Interviewer: The target is a reactive intermediate/imine deaminase from the Terrabacteria group: MSAKKTYDGPIAAAGAPYSPVVEANGLVFISGQIPLDPKSRTVVMGDIHEQTKQTLDNLLGALKAAGCGPEDVLKTTIFLTDIGHYGIVNTIYGEVFHTNPPARSAVQVAALPFNVLIEIEAVAVKPD

The starting binder is a nanobody: EVQLVESGGGVVQPGGSLRLSCAASGFTVRDYGSYWYRQAAGIERELIAAISPEGIADYVDSVKGRFTISRDNSENTMYLQMNSLRAEDTGLYYCARYPLSKIGGGWKLRDIWGQGTLVTVSS

A model of the two together, with the target as the first chain:
């Protein structure tokens, strides 16, 4: 426990049994981000494009909480309720990660929390 | 600075065709994702097509097989070819970009829109 640090990202855990951001030994683990608007705390009610944009902004905010930027991300995992959205998701994702992109998985799942269309988690490394 | 200017809208009969253009400045269309939206009166803008930097195009179901997104890197211009037009295609058509920008020590996707070009499909 002595090396482990935790942070809130743009969406606080609010007592739920997870930490939005966990850091240890120079590695940063970002909980799956979903398309919640940080101000209203509600799901962005839009298509896959709008939800992906909000999810990526939430991921960028969680990275900032740990002192990281997109260039520090080592691995992402993209969870989709419909793999048919892959192409549109991939285009928007590239706006954030086109340079030296992280390792990646993209998978279809049966459901996501709050019936969102997309969730993205990440692992990053702290910059010196 | 990134700027986008749409053109090519007009009045067309059902079943007709139009080609929209989006002239870009401040970035190279080859290197970034680009997007077309439309907005009918009283409705929120909806994404209809996207093209990746690698040239991979994706469409929403309502336009698949009728619309084609493309780009001309020598003219730094993106296009939307619209065929088999229907009355429900009437609206303002926007091209868009979402540059990653540094704000307050962090990163955020920003919205850049053109002014829109009007397409009217009526008999």
């Amino acid at each position: 426990m002595s090396a482990k640090k935790t942070y809130d990202g743009p969406i606080a855990a609010a007592g739920a049994p997870y930490s939005p951001v966990v850091e240890a030994n120079g590695l940063v683990f970002i909980s799956g981000q979903i398309p919640l608007d940080p101000k209203s705390r509600t799901v962005v009610m839009g298509d896959i494009h709008e939800q992906t944009k909000q999810t990526l902004d939430n991921l960028l905010g969680a990275l900032k909480a740990a002192g990281c930027g997109p260039e520090d991300v080592l691995k992402t995992t993209i969870f989709l309720t419909d793999i048919g959205h892959y192409g549109i998701v991939n285009t928007i994702y590239g706006e954030v990660f086109h340079t030296n992109p992280p390792a990646r998985s993209a998978v279809q799942v049966a459901a996501l929390p709050f019936n969102v269309l997309i969730e993205i988690e990440a692992v990053a490394v702290k910059p010196d | 600075e990134v700027q986008l200017v749409e053109s090519g809208g007009g009045v067309v009969q059902p079943g007709g065709s139009l080609r929209l253009s989006c002239a870009a400045s401040g970035f190279t269309v080859r290197d970034y994702g680009s997007y077309w939206y439309r907005q009918a009166a009283g409705i929120e803008r909806e994404l209809i097509a996207a093209i990746s930097p690698e040239g991979i195009a994706d469409y929403v179901d309502s336009v698949k097989g009728r619309f084609t997104i493309s780009r001309d890197n020598s003219e730094n211009t993106m296009y939307l070819q619209m065929n088999s037009l229907r009355a429900e295609d009437t609206g303002l058509y926007y091209c868009a970009r979402y540059p990653l920008s540094k704000i307050g020590g962090g990163w955020k996707l920003r919205d850049i829109w053109g002014q829109g070009t009007l397409v009217t499909v009526s008999s």

Where do they meet?

Designer: Mostly on target helices, where hydrophobic Leu56, Leu60, Ile88 and Val96 lie among charged Lys53, Asp57, Lys64 and Glu95. All three CDR loops and part of the binder's framework take part. Numbering is sequential along each chain, rather than by an antibody scheme. Every structure and outcome here is predicted, not measured.

Interviewer: What does the first trial, S52L+G106Q, do?

Designer: Ser52 in CDR2 grazes target Thr91, and Gly106 in CDR3 grazes target Lys64. The pair scores below the start. Both new side chains pack against those neighbours, but binder Asp58 loses contact with target Gly87 and Ile88, which may outweigh the added packing.

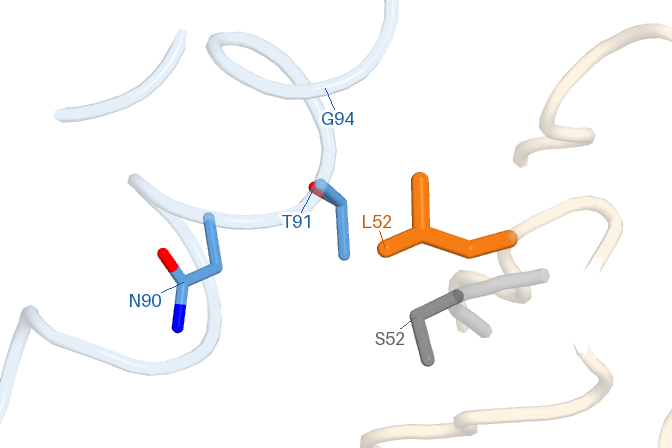
S52L near target Thr91, with the old side chain gray, the new one orange and target residues blue. The close-ups each come from a single predicted structure, whose polar contacts are dashed; the discussion ignores those that don't recur across predictions.

Interviewer: And L100F+I103V, both in CDR3?

Designer: Leu100 rests against target Val96, while Ile103 only brushes target Lys64. The predicted loss is large. No reliable pose emerges; phenylalanine may crowd the Val96 contact, though the edits aren't separated.

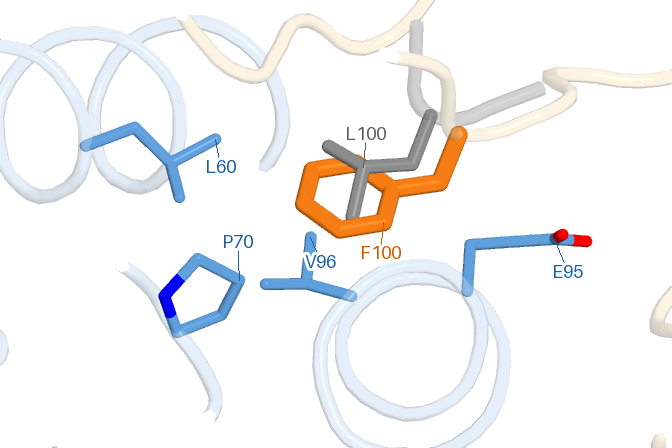
L100F beside target Leu60, Pro70, Glu95 and Val96.

Interviewer: What about W107L?

Designer: Trp107 in CDR3 covers target Leu60 and Pro70. With leucine, the modelled interface deteriorates sharply. The binder has no dependable placement, suggesting that this hydrophobic patch needs the broad ring.

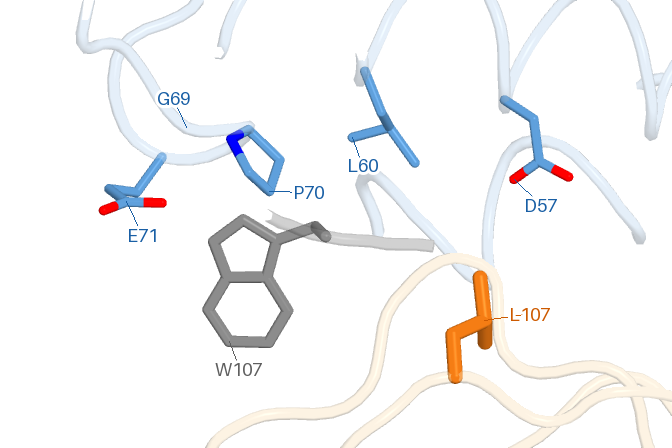
W107L overlaid on the earlier pose, near target Leu60 and Pro70.

Interviewer: How does G33E+W107V fare?

Designer: Gly33 in CDR1 hydrogen-bonds through its backbone to target Glu95, and Trp107 covers that same patch. This scores far below the start, with no trustworthy pose. Glutamate could repel Glu95 and valine offers little covering surface, so either could be responsible.

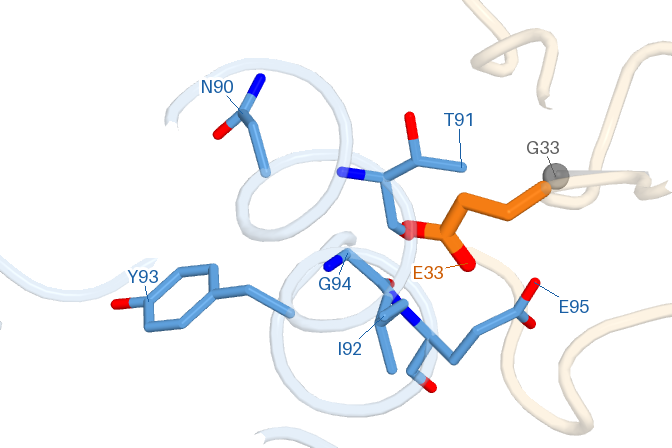
G33E overlaid on the earlier pose, near target Thr91 and Glu95.

Interviewer: And L100W alone?

Designer: It replaces the leucine against target Val96 and is predicted to be strongly deleterious. The complex is left uncertain. Both aromatic replacements here accompany large losses, so space is probably limited.

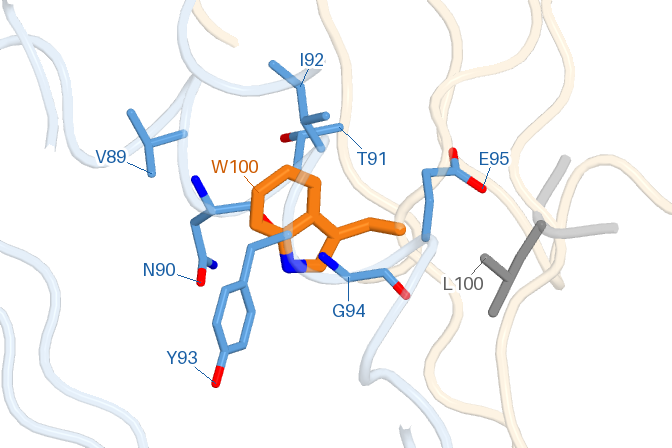
L100W overlaid on the earlier pose, with target Thr91, Ile92 and Glu95.

Interviewer: What happens with D58K?

Designer: Asp58 in CDR2 lies against target Gly87 and Ile88. Lysine brings a large predicted loss. Without a credible pose, it is unclear whether its length or reversed charge matters more.

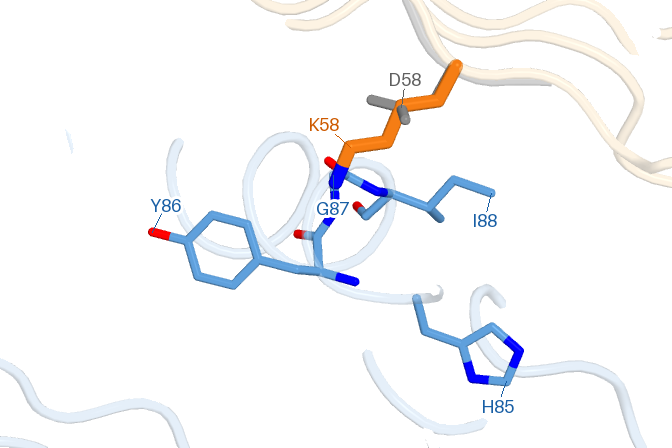
D58K overlaid on the earlier pose, near target Gly87 and Ile88.

Interviewer: And D58N+L109Q?

Designer: Besides that aspartate, this changes Leu109 in CDR3, which nestles among target Lys53, Leu56 and Val96 while its backbone bonds to target Asp57. The design scores far below the start and cannot be placed reliably. A polar amide in a greasy recess is a plausible cause, though not an isolated one.

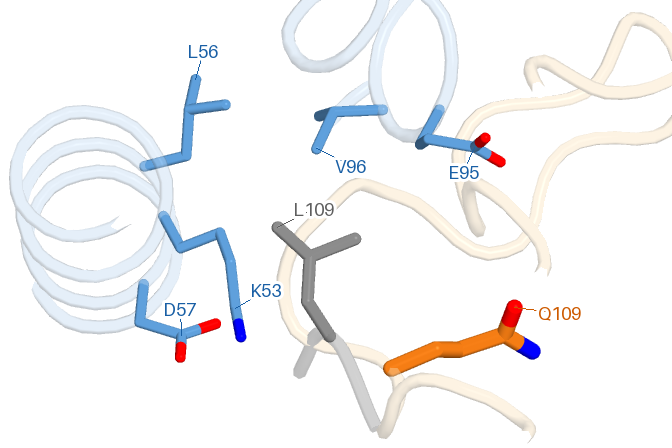
L109Q overlaid on the earlier pose, among target Lys53, Leu56 and Val96.

Interviewer: What comes of G33W?

Designer: It replaces the glycine whose backbone bonds to target Glu95, and is predicted to be deleterious. The pose becomes doubtful, possibly because so large a ring cannot fit close to the helix.

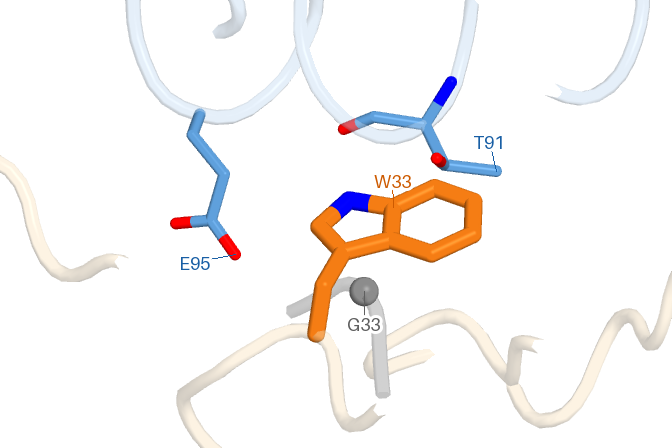
G33W beside target Thr91 and Glu95.

Interviewer: What does L109Y do?

Designer: It removes the leucine lying among target Lys53, Leu56 and Val96, and the modelled interface deteriorates badly. No convincing pose remains, perhaps because tyrosine is too long and rigid for the space.

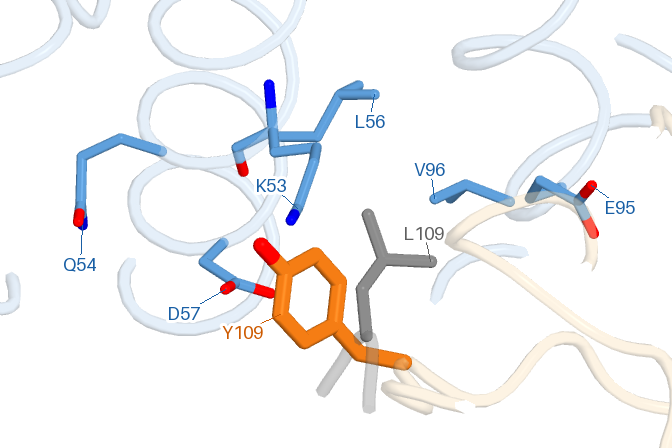
L109Y overlaid on the earlier pose, among target Lys53, Leu56 and Val96.

Interviewer: And Y32H?

Designer: Tyr32 in CDR1 only skims target Glu95. The edit is predicted to be neutral, so the start remains the best design so far. Histidine gains a hydrogen bond to Glu95 while binder Tyr35 loses its own, apparently an even trade.

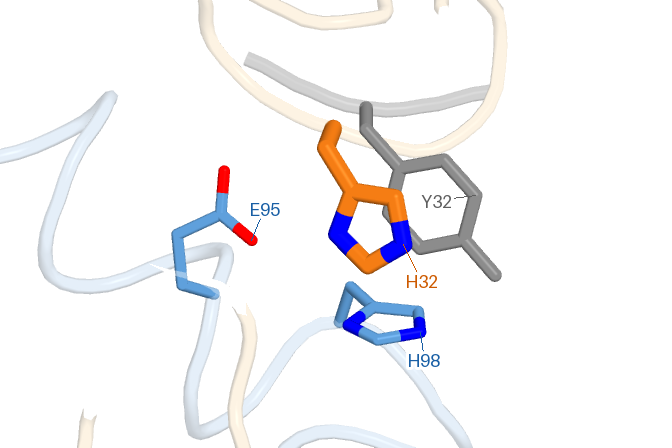
Y32H near target Glu95 and His98.

Interviewer: How about G33A?

Designer: Again the glycine bonded to target Glu95 is replaced. This scores above the start and is carried forward. Alanine loses the backbone bond and only brushes target Thr91 and Glu95, so contacts don't explain the gain. A methyl group might steady the loop without tryptophan's bulk or glutamate's charge.

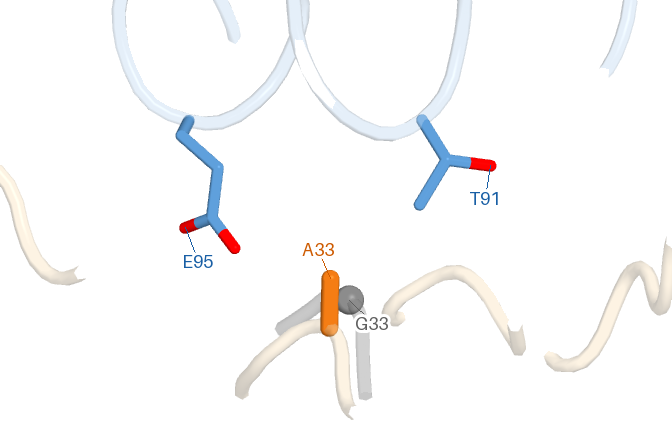
G33A beside target Thr91 and Glu95.

Interviewer: What does G105S do on that background?

Designer: Gly105 in CDR3 makes slight contact with target Lys64. Serine scores level with the best design so far and isn't kept. It too just grazes Lys64. Binder Gly104 loses its backbone bond to that lysine, and binder Leu109 its packing against target Lys53, without evident cost.

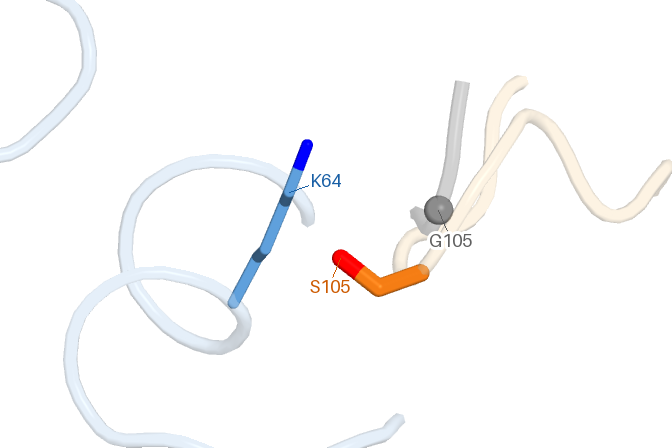
G105S near target Lys64.

Interviewer: And D58H+K108H?

Designer: Asp58 still lies against target Gly87 and Ile88, while Lys108 in CDR3 lightly touches target Asp57 and Leu60. The result is a predicted loss. His58 bonds to the Gly87 backbone but gives up Ile88, and His108 remains marginal. Losing a positive charge near Asp57 might matter, but the contacts don't settle it.

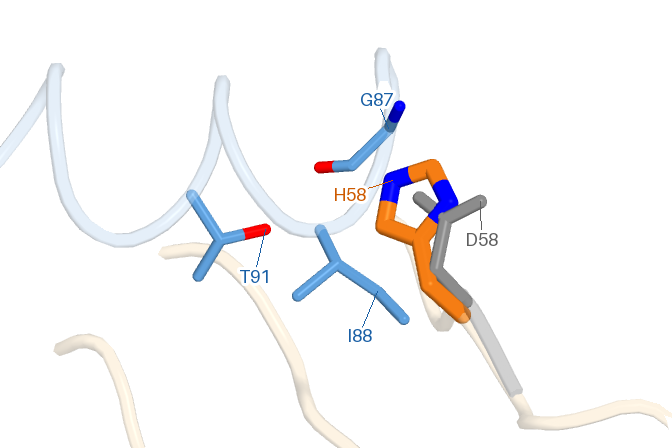
D58H near target Gly87, Ile88 and Thr91.

Interviewer: What happens with P53R+D58N?

Designer: Pro53 in CDR2 has no consistent target contact, and Asp58 has the same two neighbours. The modelled interface improves, and both edits join G33A. Binder Arg53 forms a salt bridge with target Glu95 and leans on target His98, while binder Asn58 bonds to the backbone of target Gly87. Glu95 also trades its bond with binder Tyr35 for one with the backbone of binder Ala33. The arginine's reach and complementary charge plausibly help, but neither edit is tested alone. Since asparagine is tolerated here, L109Q looks the likelier cause of the earlier paired loss.

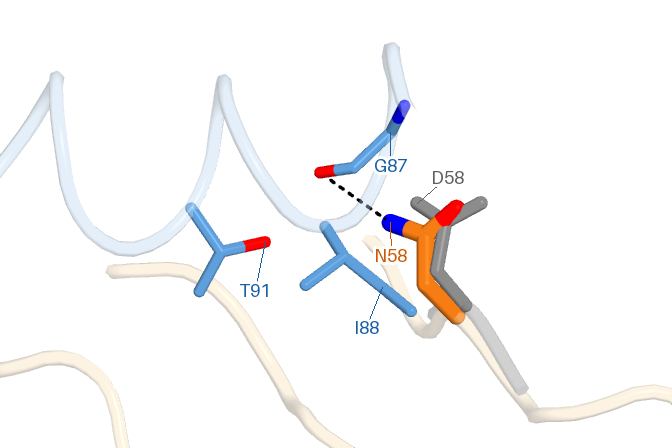
D58N near target Gly87, Ile88 and Thr91.

Interviewer: What about S34M?

Designer: Ser34 in CDR1 makes no lasting contact with the target. Methionine is predicted to be neutral and is left out. It doesn't engage the target either, and although binder Asn58 loses its bond to target Gly87, that seems to matter little.

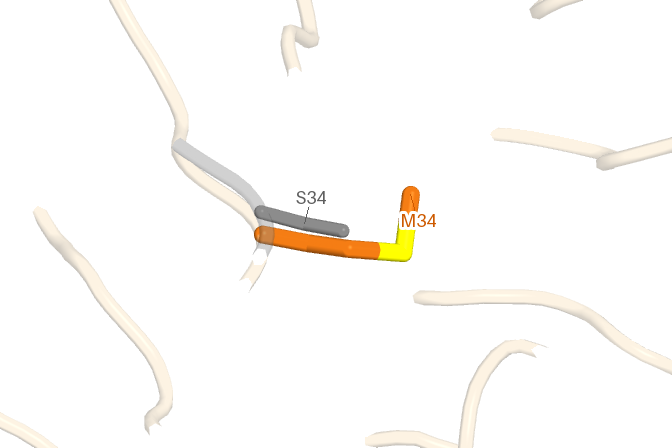
S34M, with no target residue close enough to be drawn.

Interviewer: And Y98L?

Designer: Tyr98 in CDR3 rests against target His49, Lys53 and Ile92. Leucine gives a predicted gain over the best design so far and is kept. It sits against target Lys53 and Glu95, and binder Tyr35 regains its bond to Glu95. Meanwhile binder Ala33 loses its hold on Glu95, binder Leu109 leaves target Ile92, and binder Glu44 approaches the like-charged target Glu50. The smaller side chain may let the surfaces settle together, though the contact changes are mixed.

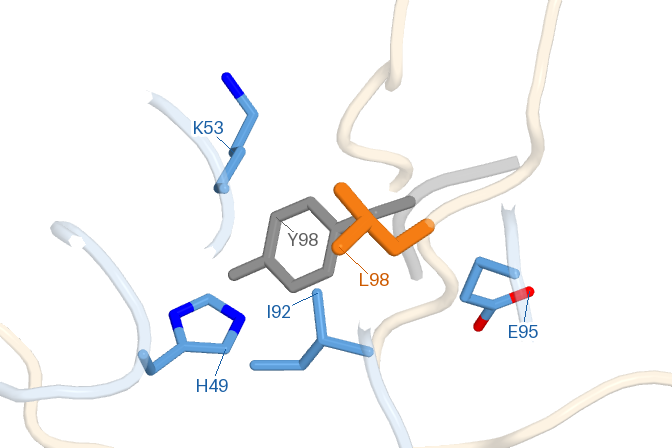
Y98L among target His49, Lys53, Ile92 and Glu95.

Interviewer: Which design is best overall?

Designer: G33A+P53R+D58N+Y98L, which scores far above the start and has a confidently predicted interface: EVQLVESGGGVVQPGGSLRLSCAASGFTVRDYASYWYRQAAGIERELIAAISREGIANYVDSVKGRFTISRDNSENTMYLQMNSLRAEDTGLYYCARLPLSKIGGGWKLRDIWGQGTLVTVSS

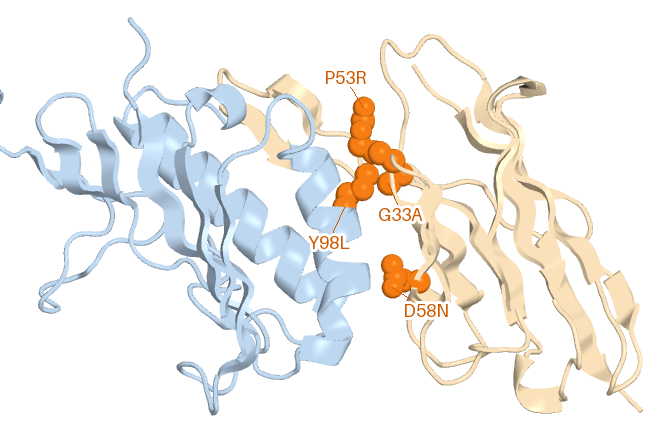
The final complex, with the target pale blue, the binder pale orange and side chains that differ from the start as orange spheres.

Interviewer: So what does this target want from a binder?

Designer: The predictions favor a closely fitted hydrophobic CDR3: broad Trp107 over target Leu60 and Pro70, aliphatic Leu100 and Leu109 around target Val96, and leucine rather than tyrosine at binder position 98. Backbone bonds to target Asp57 and Lys64 accompany that packing. Binder Tyr35 and Tyr37 bond to target Glu95 and His49 respectively, though neither is tested by an edit.

They also favor a small alanine at binder position 33, and Arg53 together with Asn58, which in the final model rest against target His98 and Gly87. They disfavor shrinking Trp107, aromatics at binder positions 33, 100 or 109, lysine at 58 and, less certainly, a polar side chain at 109.